The target was a DUF465 domain-containing protein from Alphaproteobacteria.

Target sequence: MSNTPHELAEEFPQHVAAIRHLRATDGHFHRITEAYHEVNRAIHRAETDIEPADDLRMQDMRKRRMALKDEIYGLLSRPETVADEVP

The starting design, a 90-residue minibinder: SLNSPVPIDNAIAYLQEEIAHVEKDIAEAKADPDVSDEDVQIFEDYKAAKESFLAEFERMKANGEILTRRIIKPVLKVLDALEPKTRDVL

Backbone model:
């Protein structure tokens, strides 16, 4: 069980199967979701005082996480992605 | 500062969480016929490194030793270098 907030399965619970599939089959999606995991991990480490970051660094990381989440949502919302999920 | 304390209970919980994640990844990798035994071993080695650091931090806590930035920075660096970069379901 994970205590890390903002994991992709938590953010997109209706898309877990699609995320697994696209990570395995689409190199761009894999890279984007890896970038999300990296920045989310860095944020969590800073918030728990494992590896602190100053306010500007935190702002940059949170903006980057939001941008990555928006791109992931866009990729999951494309018509071909939704069609694959439905059938 | 490198001498600044790190909350040792947070570091222990962090490693426990990380180990639980890797255990799930290993189970998924073993169930996937497309994942080689060599790739599974990379995940097993990653888990083993985390377990070794967890045991060290638990020993430090039991002995009342202070975890500092000087100690944890190289640990995180080693773990980040060992992280598997496979294209599997991770």
């Amino acid at each position: 069980m994970s205590n890390t907030p903002h994991e992709l399965a938590e953010e997109f619970p209706q898309h877990v199967a699609a995320i697994r599939h696209l990570r395995a089959t689409d190199g761009h999606f894999h890279r984007i979701t890896e970038a999300y995991h990296e920045v989310n991990r860095a944020i969590h480490r800073a918030e728990t005082d494992i590896e602190p970051a100053d306010d500007l660094r935190m702002q940059d990381m949170r903006k980057r996480r939001m941008a990555l989440k928006d791109e992931i949502y866009g990729l999951l919302s494309r018509p071909e992605t939704v069609a694959d999920e439905v059938p | 500062s490198l001498n600044s304390p790190v909350p040792i209970d947070n570091a222990i919980a962090y490693l426990q969480e990380e180990i639980a994640h890797v255990e799930k990844d290993i189970a998924e990798a073993k169930a996937d016929p497309d994942v080689s035994d060599e790739d599974v071993q990379i995940f097993e080695d990653y888990k083993a490194a985390k377990e070794s650091f967890l045991a060290e931090f638990e020993r430090m806590k039991a002995n009342g030793e202070i975890l500092t930035r000087r100690i944890i920075k190289p640990v995180l660096k080693v773990l980040d270098a060992l992280e598997p970069k496979t294209r599997d379901v991770l």

The site took in the target's N-terminal tail, helical surfaces bearing R20, R41, H44 and R45, and the loop from D49 to P52. The binder faced it with its first and third helices and the loops at either end of its chain. All structures and binding effects described here were computed, not measured. Each design was made from the best one up to that point, which I call the reference. Substitutions always refer to the binder.

## Design 1: R87L and L90Q

Both positions lay in the binder's C-terminal loop, where R87 grazed target R23, and L90 grazed target R23 and H37. My reading of the prediction was that the pair left binding about the same, so the starting design remained the reference. L87 brushed target R20 and R23, while Q90 found no lasting partner. Little contact was there to lose.

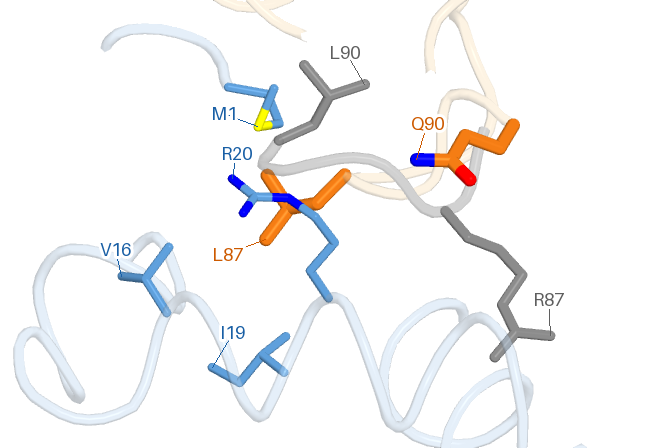
R87L and L90Q with target M1, V16, I19 and R20, the old binder overlaid on the new pose, with old side chains gray, new ones orange and target residues blue. In every panel, a dashed line is a polar contact in that particular model; some don't hold up in repeat predictions, and the text doesn't count them.

## Design 2: Y14S

Y14, in helix 1, lay against target H44 and R45 and hydrogen-bonded to R45. Modelled with the target, the serine variant seemed no different as a binder and was not kept. S14 had no stable contact, and the pose shifted: binder I72 left target I50, while binder R87 reached target E34 and H37, close to the like-charged R23. The rearrangement may have compensated for the missing ring.

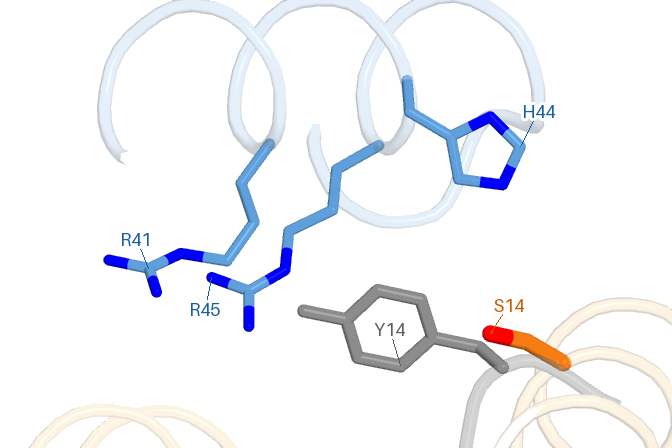
Y14S with target R41, H44 and R45.

## Design 3: A11W and L76Y

A11 in helix 1 just reached target I50, and L76 in helix 3 rested against target R45, I50 and E51. The predicted outcome was a large loss of affinity, and the pair was dropped. The binder could no longer be placed reliably. Bulky aromatics may have crowded the surface around target I50, but I could not separate their effects.

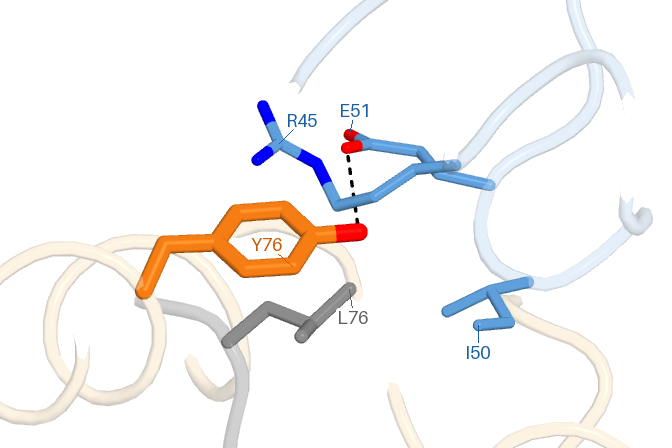
L76Y with target R45, I50 and E51.

## Design 4: E17L

E17, in helix 1, lay along target S2 and N3 and hydrogen-bonded to the backbone of T4. The computed effect on binding was neutral, and the reference stood. L17 only skimmed target T4 and H44, which suggested that the glutamate's hold on the tail had been worth little overall.

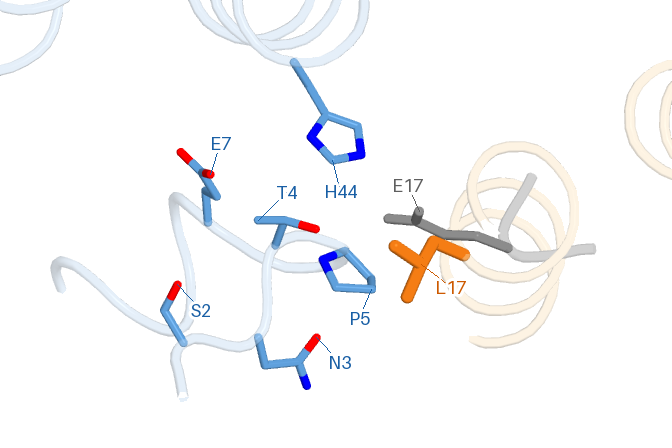
E17L with target S2, N3, T4 and H44.

## Design 5: L76A

This substitution cut the leucine facing target R45, I50 and E51 back to a methyl group. For predicted engagement of the target, the result was a large loss, and leucine stayed. No trustworthy pose emerged. With nothing else changed, I inferred that the leucine supplied important nonpolar packing against target I50 and the aliphatic stems of the nearby charged residues.

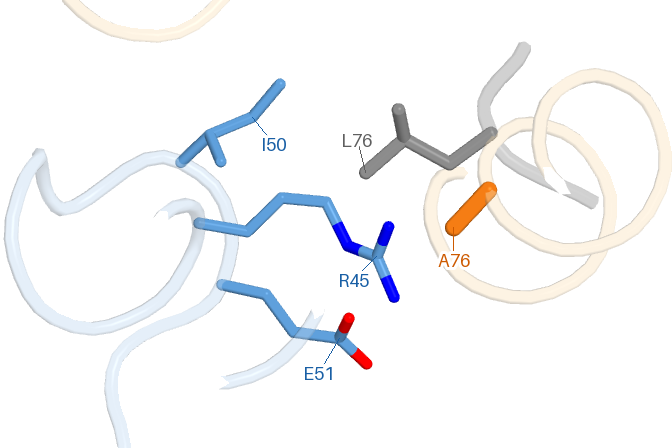
L76A with target R45, I50 and E51.

## Design 6: E28L and D80L

E28 in helix 1 made glancing contact with target R20, and D80 in helix 3 formed a salt bridge with target R45. In the model, this binder underperformed the reference and was set aside. L28 had no steady partner, and L80 hardly reached R45. The pose shifted, breaking the hydrogen bond from binder Y14 to target R45 and bringing binder R87 to target R23, E34 and H37. I suspected the lost salt bridge, although neither substitution was tried alone.

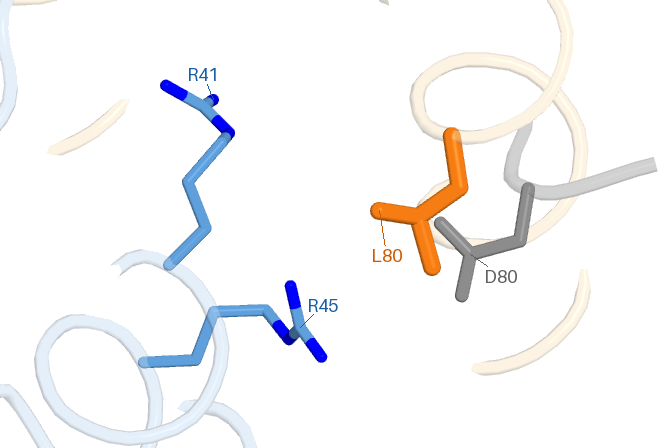
D80L with target R41 and R45.

## Design 7: N10K and D45A

N10 in helix 1 hydrogen-bonded to the backbone of target T48, while binder D45, in helix 2, had no regular contact. I read the prediction as essentially unchanged binding, and neither substitution was kept. K10 formed a salt bridge with target D49, and A45 stayed uninvolved. In a shifted pose, binder H21 met target N3, and binder D80 and E83 leaned on target R41, but binder P7 left target D49. The gains and losses perhaps cancelled.

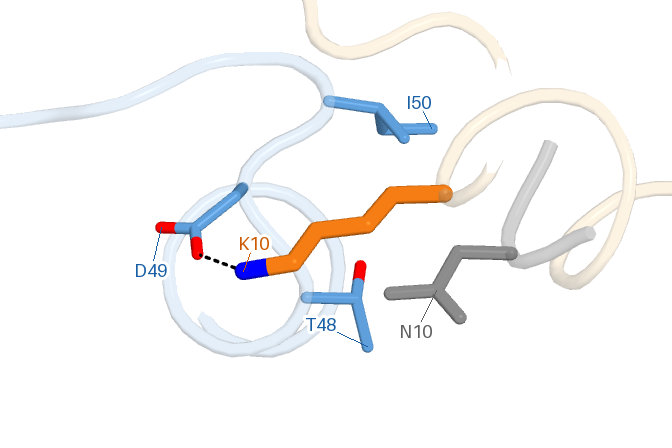
N10K with target T48, D49 and I50.

## Design 8: L76V

Here the helix 3 leucine against target R45, I50 and E51 became a shorter, beta-branched residue. The modelled variant appeared to be a weaker binder and was discarded. Its placement was uncertain, so I had no contacts to interpret. As with alanine, being nonpolar was apparently not enough, and leucine's reach and shape probably mattered.

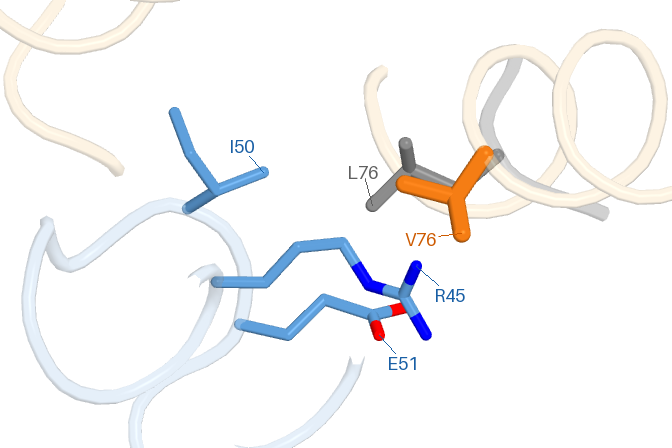
L76V with target R45, I50 and E51.

## Design 9: E17N and R69Q

E17 contacted target S2, N3 and T4, while R69 in helix 3 leaned on target P52. The prediction was a gain of affinity, and this design became the reference. N17 stayed against S2 and N3, hydrogen-bonding to the N3 backbone and to T4. Q69 bonded to the backbone of target I50, and binder K73 gained a salt bridge with target E51. Amides both donate and accept hydrogen bonds, which may have suited these stretches of exposed backbone, but the credit belonged to the pair.

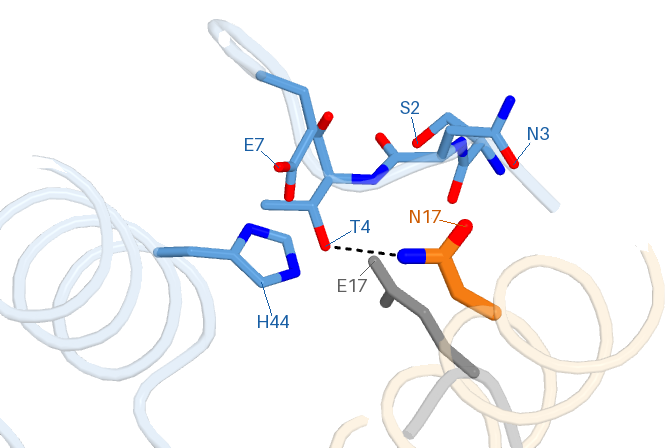
E17N with target S2, N3, T4, E7 and H44.

## Design 10: H21D

In the new reference, H21 of helix 1 only brushed target E7. The computed effect of aspartate on binding was favorable, and it was carried forward with N17 and Q69. D21 settled against target S2 and N3, hydrogen-bonding to both and to the N3 backbone. A short carboxylate seemed well matched to the tail's closely spaced hydroxyl and amide donors.

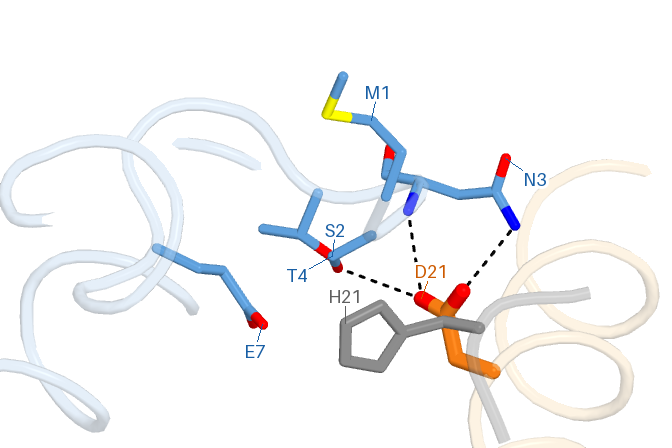
H21D with target M1, S2, N3, T4 and E7.

## Design 11: Y14D

Y14 now covered target I50 as well as H44 and R45, and still hydrogen-bonded to R45. The result for modelled engagement was a loss, so tyrosine stayed. D14 bonded to target H44, but the ring's packing vanished, and binder N17 and D21 lost hydrogen bonds to the target's tail. Serine had been tolerated in the starting design, so the ring may have mattered more once it supported this network.

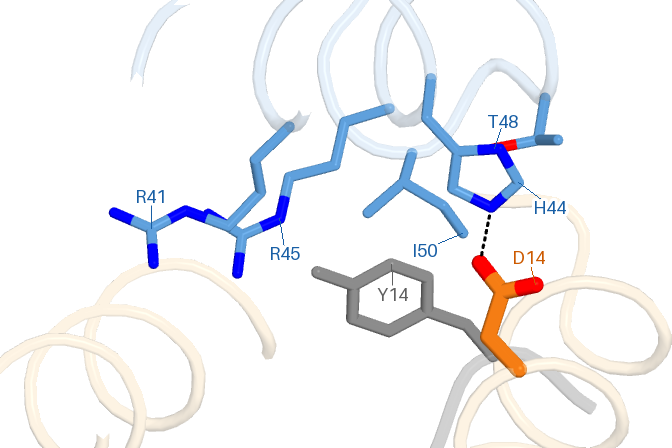
Y14D with target R41, H44, R45, T48 and I50.

## Design 12: K24M

K24, further along helix 1, hydrogen-bonded to the backbone of target M1. The variant was predicted to perform like the reference and was not adopted. M24 made no persistent contact, but binder E28 gained a salt bridge with target R20, and binder L90 met target A9 and V16. Either the bond to the chain end was worth little or these contacts made up for it.

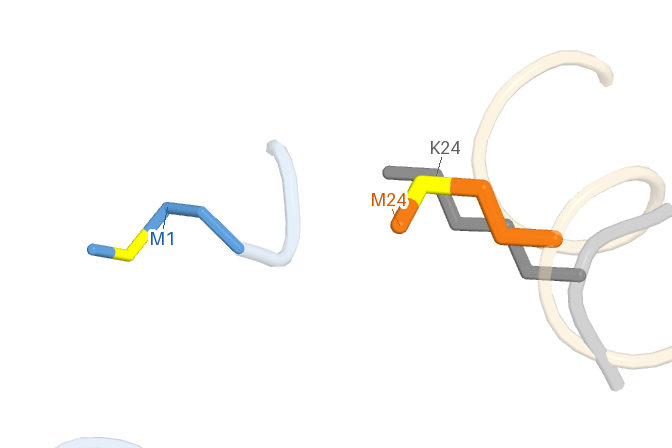
K24M with target M1.

## Design 13: D21L and L90A

D21 held target S2 and N3, whereas L90, at the binder's C-terminus, scarcely reached target R20. The prediction, as I read it, was for much weaker binding, and the reference was retained. L21 still lay against S2 but had no side-chain hydrogen bonds, and A90 rested on target A9. Binder N17 and K24 also lost their bonds to target N3 and M1, respectively. The disrupted polar network was the likelier cause, though I could not exclude a part for L90A.

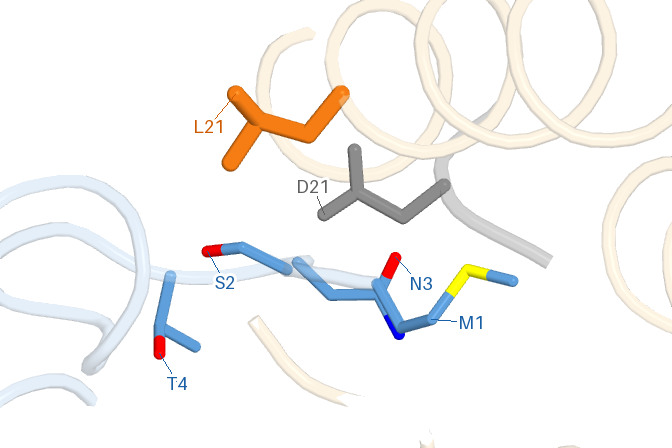
D21L with target M1, S2, N3 and T4.

## Design 14: D21N

This exchanged the carboxylate bonded to target S2 and N3 for an amide of nearly the same size. In the modelled complex the variant looked like a weaker binder, and it was dropped. N21 bonded to target T4 instead, and binder N17 lost its backbone hydrogen bond to target N3. Size alone seemed insufficient, pointing to aspartate's charge or its paired acceptor oxygens.

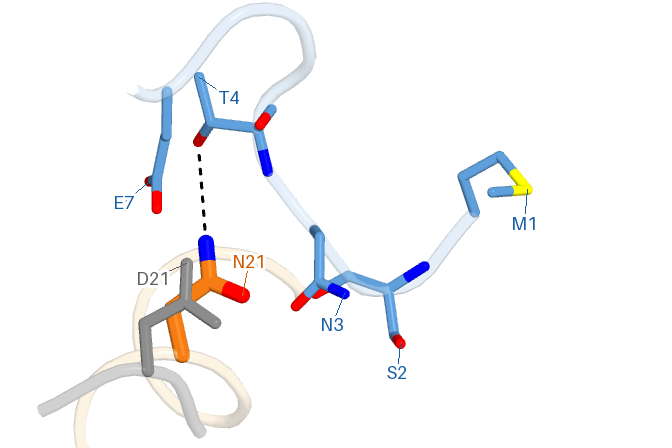
D21N with target M1, S2, N3, T4 and E7.

## Design 15: D21T

The same aspartate, facing target S2 and N3, was replaced by a branched residue carrying a hydroxyl. The predicted outcome was a loss of affinity, so D21 remained. T21 made only slight contact with N3, and binder K24 let go of the target M1 backbone. Again, a neutral polar group apparently could not stand in for the carboxylate.

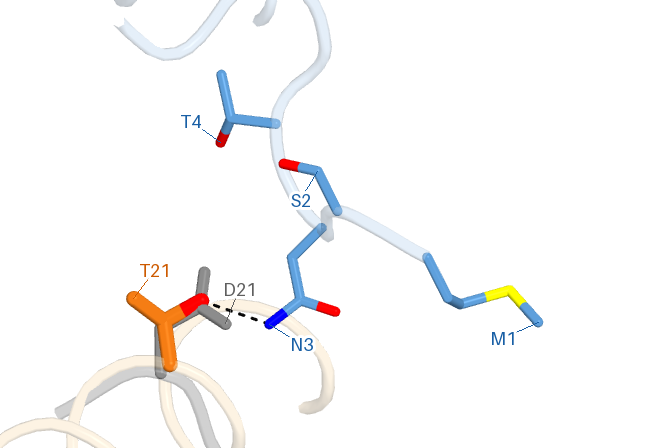
D21T with target M1, S2, N3 and T4.

## Design 16: K85H

K85, in the C-terminal loop, lay against target E34 and hydrogen-bonded through its backbone to target H30. The computed verdict on binding was neutral, leaving the reference in place. H85 kept neither contact, while binder R87 gained a salt bridge with target E34 and lay against H37, near the like-charged R23. The loop seemed to have traded one arrangement for a comparable one.

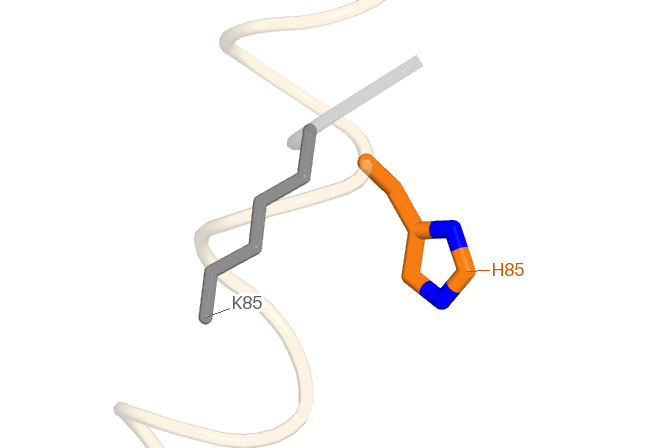
K85H, with the old binder overlaid on the new pose and no target residue near enough to draw.

## Design 17: Y14Q

Glutamine replaced the helix 1 tyrosine that spanned target H44, R45 and I50. Predicted engagement suffered a large loss, and the substitution was rejected. Q14 retained only the contact with I50. Binder N17 came away from target N3, and binder D21 lost its packing against target S2. As with Y14D, the ring appeared to support the tail contacts in this background, although the contacts did not explain why glutamine cost more.

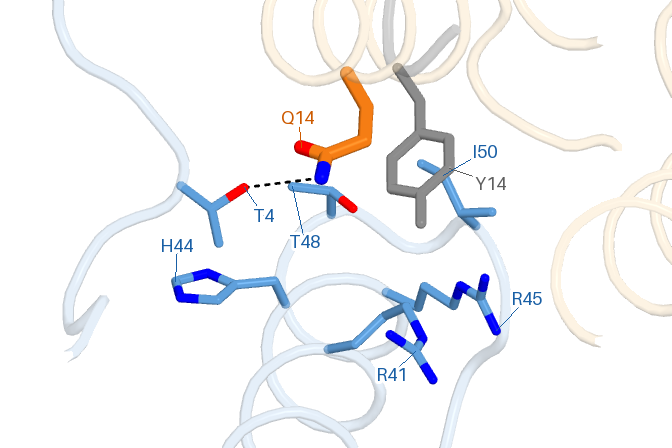
Y14Q with target T4, R41, H44, R45, T48 and I50.

## Design 18: D88N

D88, in the C-terminal loop, had no sustained contact with the target. The variant outperformed the reference in the prediction and replaced it. N88 itself only grazed target R20 and R23, but binder V89 gained packing against target H37, and binder L90 against target I19. Removing the charge may have let the loop settle differently, since the asparagine's own contacts hardly accounted for the gain.

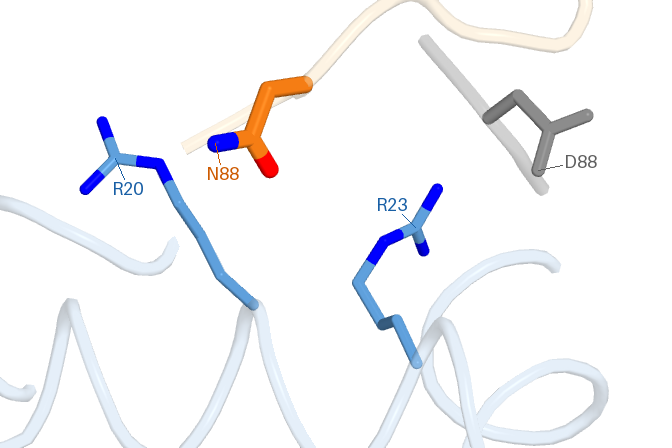
D88N with target R20 and R23, the old binder overlaid on the new pose.

## The resulting binder

Design 18 was the best overall, carrying E17N, H21D, R69Q and D88N. It was predicted to be a far better binder than the starting design, and its interface was modelled with confidence.

Final sequence: SLNSPVPIDNAIAYLQNEIADVEKDIAEAKADPDVSDEDVQIFEDYKAAKESFLAEFERMKANGEILTQRIIKPVLKVLDALEPKTRNVL

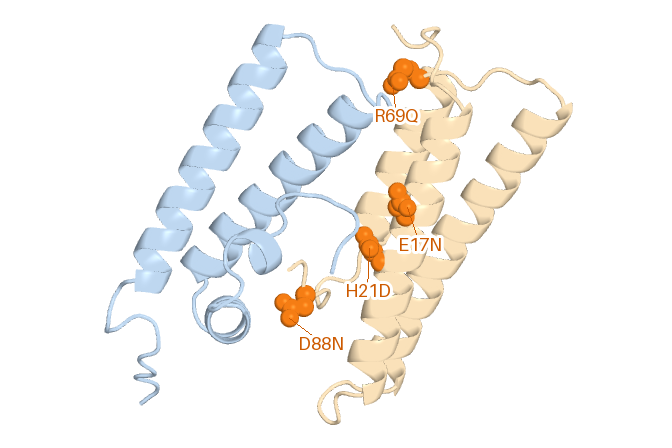
The whole final complex, with the target pale blue, the binder pale orange and side chains that differ from the start as orange spheres.

## What the target wanted

The predictions favored a well-fitted nonpolar patch around target R45 and I50, formed by binder Y14 and L76, with V6 and I72 alongside. Position 76 preferred leucine to smaller residues, and the design adding aromatics at 11 and 76 fared badly. Position 14 preferred tyrosine to aspartate or glutamine once the tail network had formed, despite tolerating serine earlier.

At the target's N-terminal tail, the clearest preference was for aspartate at binder position 21, over histidine, asparagine or threonine. Amides at 17 and 69, facing the tail and the I50 backbone, were favored as a pair. Around the patch, the final model matched charges: binder D80 and E83 with target R41, D80 also with R45, binder E28 with target R20, and binder K73 with target E51. The binder's C-terminal loop tolerated several substitutions and did better with asparagine than aspartate at 88.

The predictions argued against shortening L76, removing the Y14 ring from the improved interface, neutralizing D21, or replacing E28 and D80 together with leucines.